The target is an SCP2 sterol-binding domain-containing protein from Actinomycetota, and the site considered here poses a mixed chemical problem. Leu89, Leu92, Ile99, Ala103 and Leu106 offer nonpolar surface, but polar Gln93, Thr107 and Gln110 sit among them, along with the charged residues Glu90, Lys94, Arg104 and Arg108. A binder has to cover the nonpolar parts while giving the polar and charged groups suitable partners. Every structure described here is modelled, and every effect comes from comparing computed interfaces, not from measurement.

Target sequence: MADYLSSEWIDALRAAARADEELARAAAEVELVLQQHVTDTPEGTVSYYVTFDRGEVFVQAGEVAEPDVAFVQDYATATAVARGELNALEALQKGKISIHGDARALTRNQQVLAALDHSFSQVRTETTYR

The starting binder is a 93-residue minibinder that meets this surface with three helices. On helix 1, Ile11 and Ala15 lie against target Arg104, and Asp12 forms salt bridges with Arg104 and Arg108. Helix 2 runs across the middle: Ile24, Val27, Ile28 and Phe31 cover mainly nonpolar surface, Arg30 and Glu34 hydrogen-bond to Gln110, and Glu35 touches Leu89. Helix 3 brings Tyr51, Met54 and Ile55 to the region around Gln93, with Glu47 uncomfortably near the like-charged Glu90. This design is the first baseline.

Starting binder sequence: MSFLEEIDRKIDEFAERGARRPVIKLVILRFIVEELEDPDSEEEREEIYNYARMIYEKVQEILEKYEKAGDEEMAKEIRKALELIERIKREFR

Co-folded model of the target and the binder:
């Protein structure tokens, strides 16, 4: 069990992504950097990013200088979405999750993003939320 | 041309103009339309349809800002996007 947004949780995401052969296939021709920022957590702002490098997928804590896309949401929104209590599309259209950068990258890379979400969904079942 | 192809074309046109807010709303709309084409249930379909209605309202707000700024060229393109969203709303009602 890992606390949501802890270093152990990020390690679990990294391990899940590394083990996922379908994600690697979906990522085969993808170059993309996705930044996540979760504000107002008990530890302040927690950030992590996912890098797709032509079949390799990396998950790292912190901030990258020039992400292709950044997502920003507060802790309440992030936990509600992660727990299935708030639909991600609802959060997006209401502006509870804001998108920054090259938003076209999201529509151009839909298959790998769906594969990533599936890979991360297994971690969510073993995550503790505060 | 499918709705998804029409949305993608509008996204590209606004992106080339550097109009980031319309691009973001249309990207969200694209995900909404994909879900509308293959919903998990009718209850979920109705819920997602309401998100499309709310996107329409947010794009209207963007139009109003360009109209107040006197940017008629951008206002014209946003009105075309609103017409597309209206057609989508009618299709999936």
């Amino acid at each position: 069990m890992a606390d949501y947004l802890s270093s152990e949780w990020i390690d679990a995401l990294r391990a899940a992504a590394r083990a996922d052969e379908e994600l690697a296939r979906a990522a085969a021709e993808v170059e993309l950097v996705l930044q996540q920022h979760v504000t107002d957590t008990p530890e302040g702002t927690v950030s992590y990013y996912v890098t797709f490098d032509r079949g390799e997928v990396f998950v790292q804590a912190g901030e990258v200088a020039e992400p292709d896309v950044a997502f920003v949401q507060d802790y309440a929104t992030a936990t509600a979405v992660a727990r299935g209590e708030l639909n991600a599309l609802e959060a997006l259209q209401k502006g509870k999750i804001s998108i920054h950068g090259d938003a076209r990258a999201l529509t151009r890379n839909q298959q790998v993003l769906a594969a990533l979400d599936h890979s991360f969904s297994q971690v969510r079942t073993e995550t503790t939320y505060r | 041309m499918s709705f998804l192809e029409e949305i993608d074309r509008k996204i590209d046109e606004f992106a080339e103009r550097g109009a980031r807010r319309p691009v973001i709303k249309l990207v969200i709309l694209r995900f909404i339309v994909e879900e509308l084409e293959d919903p998990d249930s009718e209850e979920e379909r109705e819920e997602i349809y309401n998100y499309a209605r709310m996107i329409y309202e947010k794009v209207q707000e963007i139009l109003e800002k360009y109209e107040k700024a006197g940017d008629e060229e951008m206002a014209k393109e946003i009105r075309k996007a609103l017409e597309l969203i209206e057609r989508i709303k009618r299709e999936f009602r």

Ala15Thr + Ile28Met alters helix 1 and helix 2 together, and the variant is predicted to impair binding severely. In the baseline, Ala15 lies against target Arg104, while Ile28 covers Leu92, Gln93 and Ile99. The model finds no dependable placement for the variant, so its new contacts cannot be read and the two substitutions cannot be separated. The baseline stays.

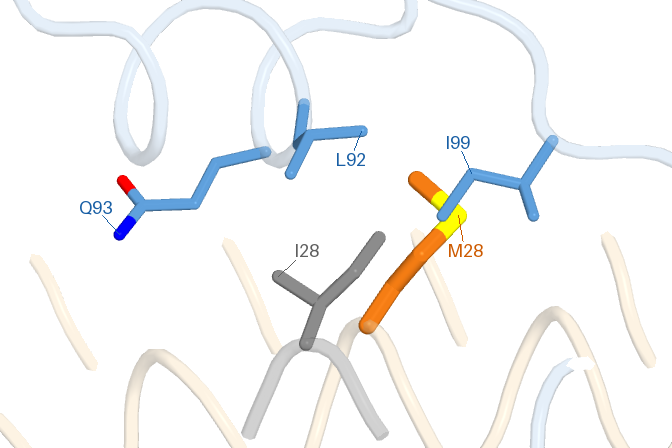
Ile28Met beside target residues Leu92, Gln93 and Ile99, with the old side chain in gray, the new one in orange and the target's residues in blue. In every panel, a dashed line is a polar contact in that particular model; the description keeps to bonds found in a majority of the models.

The next variant, Asp12Tyr + Ile32Tyr + Tyr51Thr, touches all three helices. It too is predicted to impair binding by a large margin. Asp12 holds the salt bridges to target Arg104 and Arg108, Ile32 only grazes Leu89, and Tyr51 covers Leu89, Glu90 and Gln93. Losing the negative charge opposite two arginines probably hurts, though the combined result cannot prove it, and the variant's own pose is too uncertain to help. The baseline is unchanged.

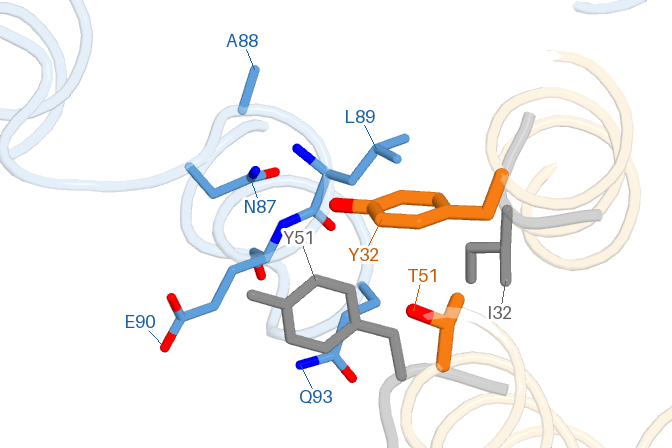
Tyr51Thr and Ile32Tyr near target residues Asn87, Ala88, Leu89, Glu90 and Gln93, with the variant laid onto the earlier design's pose.

In Ile11Leu + Phe31Met + Tyr51Phe, each new side chain is still largely nonpolar, yet the variant is predicted to impair binding severely. Ile11 sits against target Arg104, Phe31 against Leu106 and Gln110, and Tyr51 against Leu89, Glu90 and Gln93. With no reliable pose for the variant, the contacts do not show which of the three changes matters. The baseline is kept.

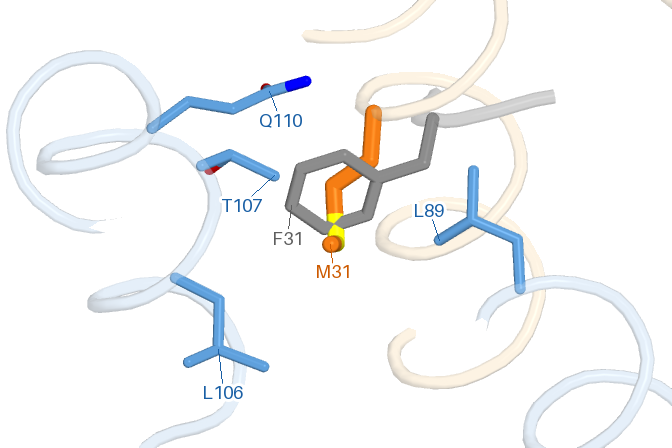
Phe31Met beside target residues Leu89, Leu106, Thr107 and Gln110.

Glu34Arg is a single substitution on helix 2, replacing a negative side chain with a longer, positive one. It is predicted to impair binding plainly, though less drastically than the variants above. Glu34 hydrogen-bonds to target Gln110 in the baseline; where Arg34 goes is not resolved. The change of charge and the added length are both possible causes. The baseline remains as it was.

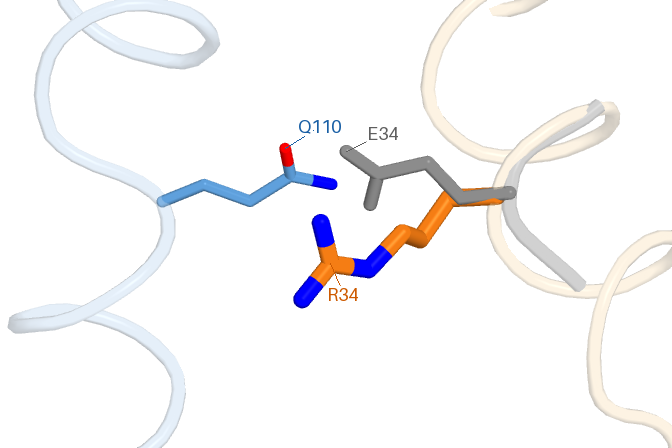
Glu34Arg facing target residue Gln110.

Ala15Tyr + Phe31Ile + Glu44Lys puts a large aromatic residue on helix 1, removes one from helix 2 and reverses a charge on helix 3. Binding is predicted to be impaired severely. Ala15 is a small contact against target Arg104, Phe31 covers Leu106 and Gln110, and Glu44 lies at the margin near Asn87. Tyr15 may be too bulky for its place, but the unresolved pose leaves the blame shared. The baseline does not change.

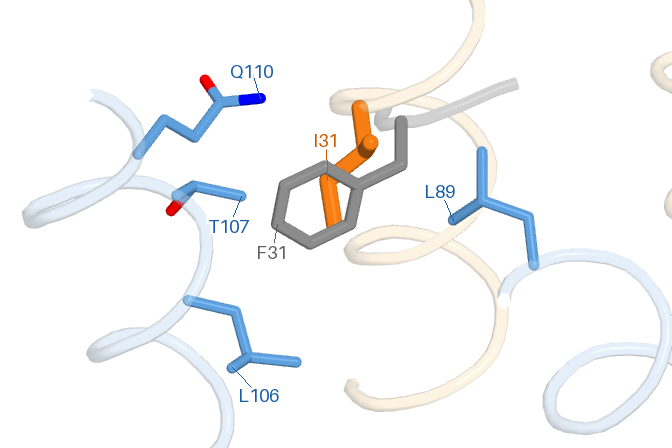
Phe31Ile beside target residues Leu89, Leu106, Thr107 and Gln110.

Phe31Tyr stands alone, adding one hydroxyl group to the aromatic ring on helix 2. Even so, it is predicted to impair binding severely. Phe31 rests on target Leu106 and Gln110, and the variant has no trustworthy pose to compare. The likeliest reading is that the added polar group is poorly tolerated beside this largely nonpolar contact. The baseline keeps Phe31.

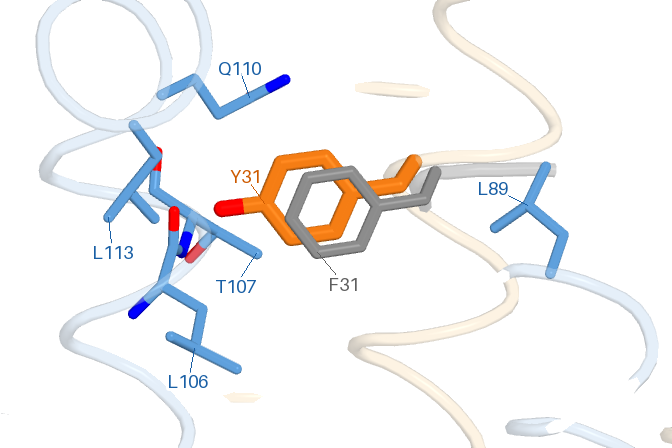
Phe31Tyr near target residues Leu89, Leu106, Thr107, Gln110 and Leu113, with the variant laid onto the earlier design's pose.

Ala15Ser + Glu44Lys pairs a small polar residue on helix 1 with a charge reversal on helix 3, and is predicted to leave binding about the same. Ser15 still lies against target Arg104, and Lys44 remains at the edge near Asn87. Elsewhere Arg20 gains contact with Gly101 and Ile32 with Leu89, while Arg30 loses its hydrogen bond to Gln110 and Phe31 its contact with Leu106. Serine is nearly as small as alanine, which probably explains why the contact at position 15 survives. With no gain to carry forward, the baseline stands.

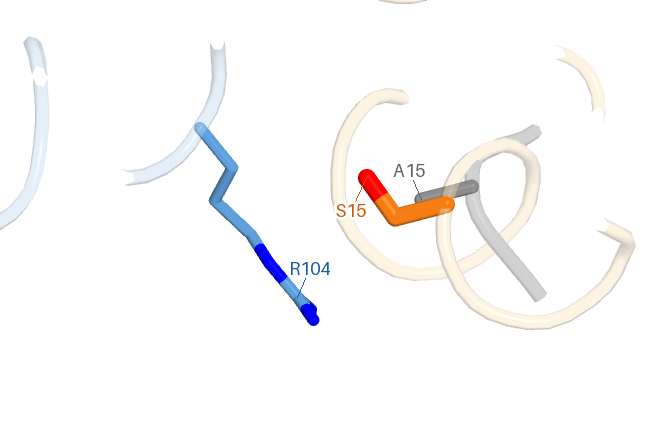
Ala15Ser beside target residue Arg104.

Ala15Tyr + Tyr51Thr adds an aromatic residue to helix 1 and takes one from helix 3. The variant is predicted to impair binding severely. The baseline's Ala15 contact with target Arg104 is small, whereas Tyr51 spans Leu89, Glu90 and Gln93. Threonine offers much less surface than tyrosine, a plausible part of the loss, but neither change is isolated and the pose is unsettled. The baseline carries on.

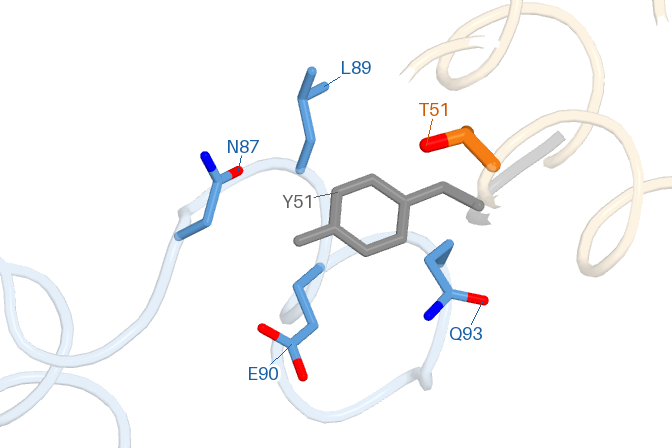
Tyr51Thr near target residues Asn87, Leu89, Glu90 and Gln93, with the variant laid onto the earlier design's pose.

Glu34Ile + Glu72Lys joins a change on helix 2 to one on helix 4, which has no steady contact with the target. This variant is predicted to improve binding plainly. Ile34 gives up the hydrogen bond to target Gln110 and only skims that residue. Tyr51 gains contact with Asn87, while Asp12 loses its salt bridge with Arg108 but keeps the one with Arg104. Position 34 seems to accept a nonpolar side chain more readily than a long positive one, although the benefit belongs to the pair. Both substitutions enter the new baseline.

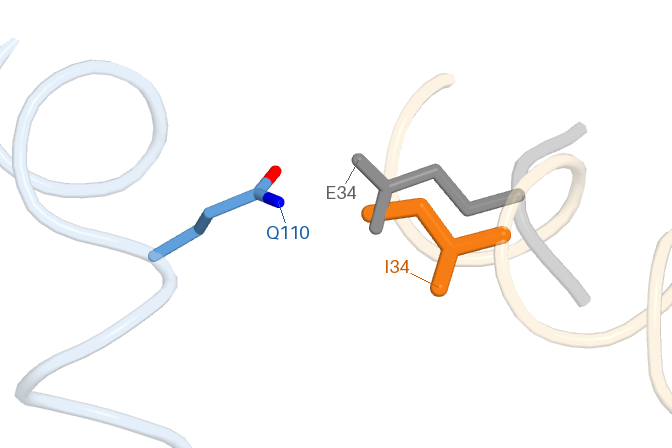
Glu34Ile facing target residue Gln110.

Arg30Tyr, again on helix 2, is made alone on that baseline and is predicted to improve binding by a large margin. Arg30 lies against target Thr107 and hydrogen-bonds to Gln110. Tyr30 gives up that hydrogen bond but rests against both residues. An uncharged aromatic ring probably suits this pair better than a positive charge does. Tyr30 joins the baseline.

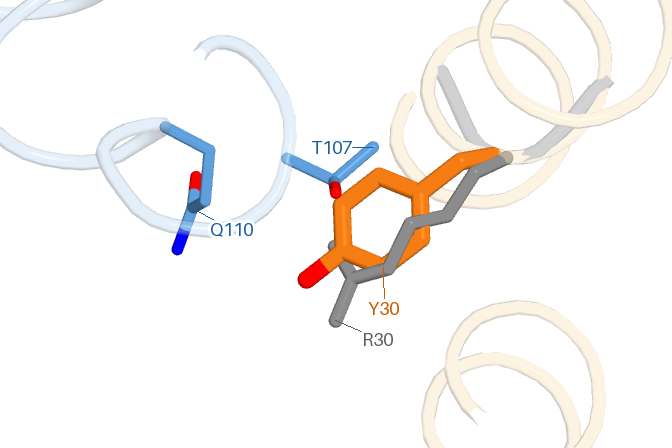
Arg30Tyr beside target residues Thr107 and Gln110.

Glu35Gln + Arg93Ser removes a charge from helix 2 and another from the binder's far end, where Arg93 has no steady target contact. Binding is predicted to be impaired severely. Glu35 touches target Leu89 in the baseline, but a nonpolar neighbor does not explain a need for its charge, and the variant's pose is unclear. The baseline is retained.

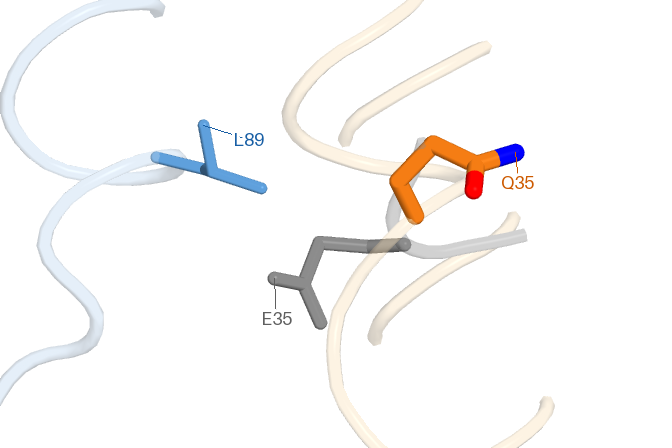
Glu35Gln near target residue Leu89, with the variant laid onto the earlier design's pose.

Glu35Val tests the same helix 2 position alone, with a shorter, nonpolar side chain. It, too, is predicted to impair binding severely. This is surprising, since valine might be expected to suit target Leu89. The contacts do not explain the result, and no dependable pose is available. Glu35 stays in the baseline.

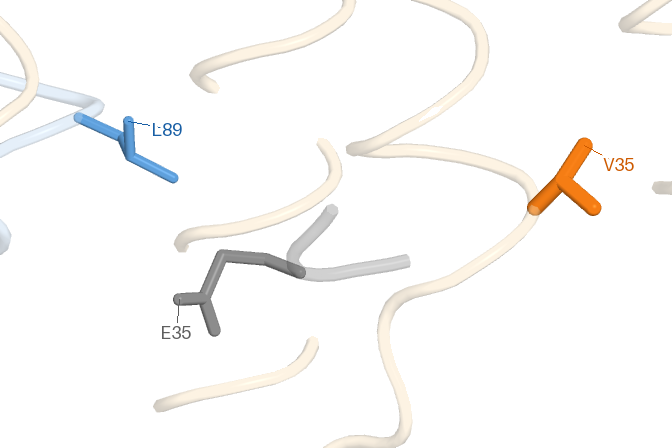
Glu35Val near target residue Leu89, with the variant laid onto the earlier design's pose.

Asp40Gly + Ile55Asn changes a loop residue without steady target contact and a nonpolar contact on helix 3. The variant is predicted to impair binding severely. Ile55 lies against target Gln93; here the binder shifts, and Asn55 has no steady contact at all. Glu35 also loses Leu89, and Tyr51 its hydrogen bond to Glu90. Glycine can loosen a loop, but whether that drives the shift is not shown. The baseline is kept.

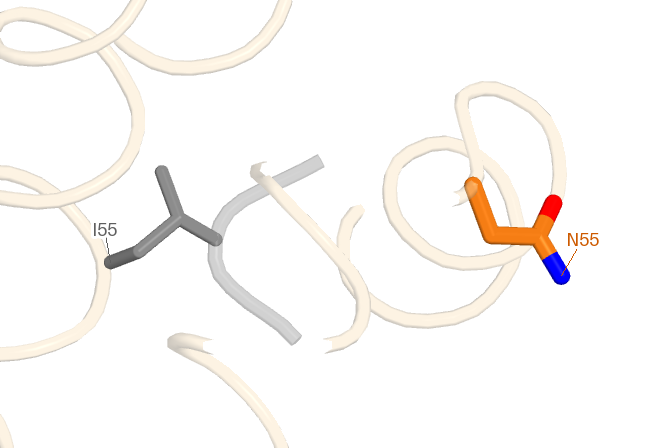
Ile55Asn with the old binder laid onto the new pose, where no target residue is close enough to be drawn.

Tyr51Leu + Ala52Leu + Ile55Asn reworks helix 3, and is predicted to improve binding plainly. Tyr51 touches target Asn87, Leu89 and Glu90 and hydrogen-bonds to Glu90. Leu51 keeps Leu89 and Glu90, and its backbone hydrogen-bonds to Gln93. Position 52 has no steady target contact before or after. Asn55 replaces Ile55's contact with Gln93 by contact plus hydrogen bonds, one of them from its backbone. Arg20 and Lys25 now hydrogen-bond to the backbone of Gly101 and Gln93 respectively, and Phe31 reaches Leu89. A polar side chain plausibly suits polar Gln93, but the gain belongs to the trio. All three substitutions are carried forward.

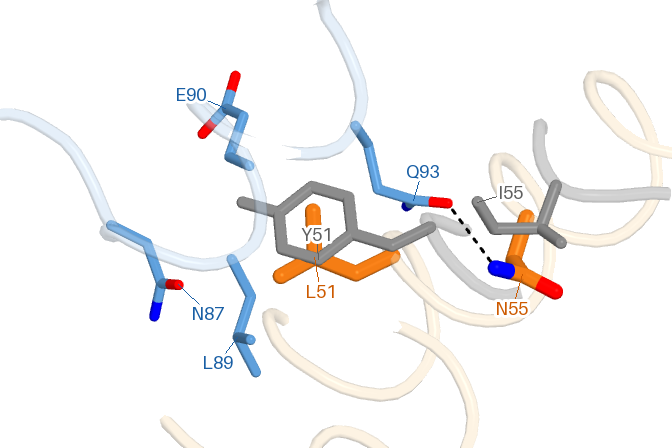
Tyr51Leu and Ile55Asn beside target residues Asn87, Leu89, Glu90 and Gln93.

Ile11Ala + Glu35Gln + Glu42Asp trims helix 1, neutralizes a charge on helix 2 and shortens an acid on helix 3 that has no steady target contact. It is predicted to impair binding plainly. Ala11 still touches target Arg104, and Gln35 lies more firmly against Leu89 than Glu35 does. Asp8 gains a salt bridge with Arg104 and Val23 a contact there, but Ala15 loses Arg104, and Arg20 loses its hydrogen bonds to the backbone of Ile99 and Gly101. The smaller side chain at position 11 may contribute by covering less surface. The baseline is unaltered.

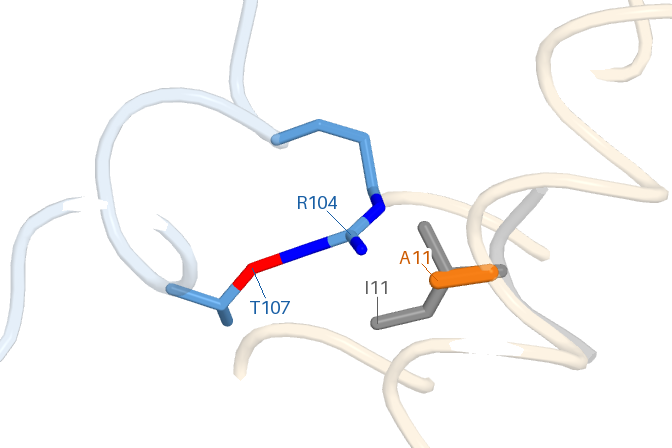
Ile11Ala near target residues Arg104 and Thr107.

Asp38Asn + Asp40Gly + Glu46Gln removes three negative charges, two in a loop and one on helix 3. It is predicted to make no real difference to binding. None of these positions has steady contact with the target before or after, which fits the flat result. The baseline remains in place.

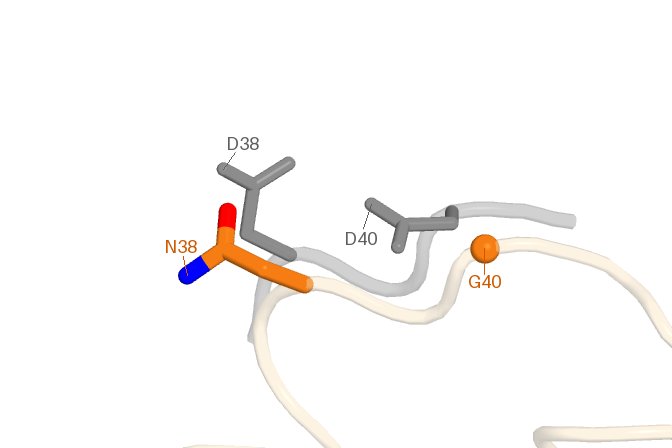
Asp38Asn and Asp40Gly in the binder's loop, where no target residue is close enough to be drawn.

The best design overall therefore carries Arg30Tyr, Glu34Ile, Tyr51Leu, Ala52Leu, Ile55Asn and Glu72Lys, and its predicted binding is far better than that of the starting design.

Best binder sequence: MSFLEEIDRKIDEFAERGARRPVIKLVILYFIVIELEDPDSEEEREEIYNLLRMNYEKVQEILEKYEKAGDKEMAKEIRKALELIERIKREFR

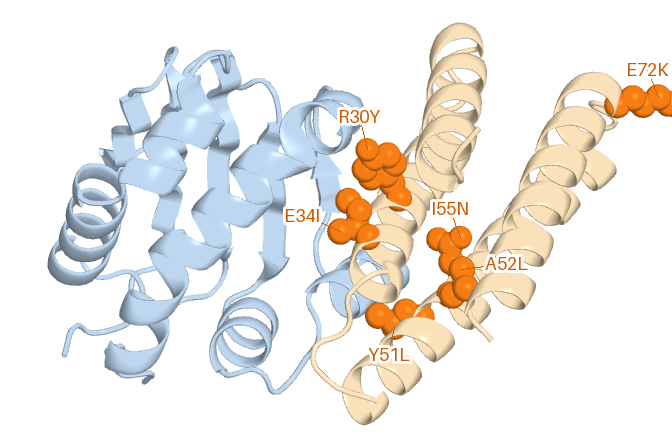
The whole complex of the best design, with the target in pale blue, the binder in pale orange and the side chains that differ from the start as orange spheres.

What the predictions favor at this site is a nonpolar center with selective polar contacts around it. On helix 2, Phe31 covers target Leu89, Leu106, Thr107 and Gln110; tyrosine alone fails there, and variants containing methionine or isoleucine also do poorly. Tyr30 against Thr107 and Gln110 is the clearest gain, since it is tested alone. Position 34 favors isoleucine over arginine, with the caution that isoleucine arrives alongside Glu72Lys. Glu35 is best left alone, for reasons the contacts do not reveal.

On helix 1, the predictions favor a small residue at position 15, an acid at position 12 facing Arg104, and isoleucine at position 11, though the evidence at all three comes from combined substitutions. On helix 3, Leu51 and Asn55 work together with Leu52 around Leu89, Glu90 and Gln93, whereas Asn55 paired with Gly40 does not, so that set is best treated as a unit. Ile24 and Val27 cover Ile99, Ala103, Leu106 and Thr107 throughout but are never varied, so their importance is only expected. The things to avoid are bulk at position 15, added polarity at position 31 and a positive charge at position 34.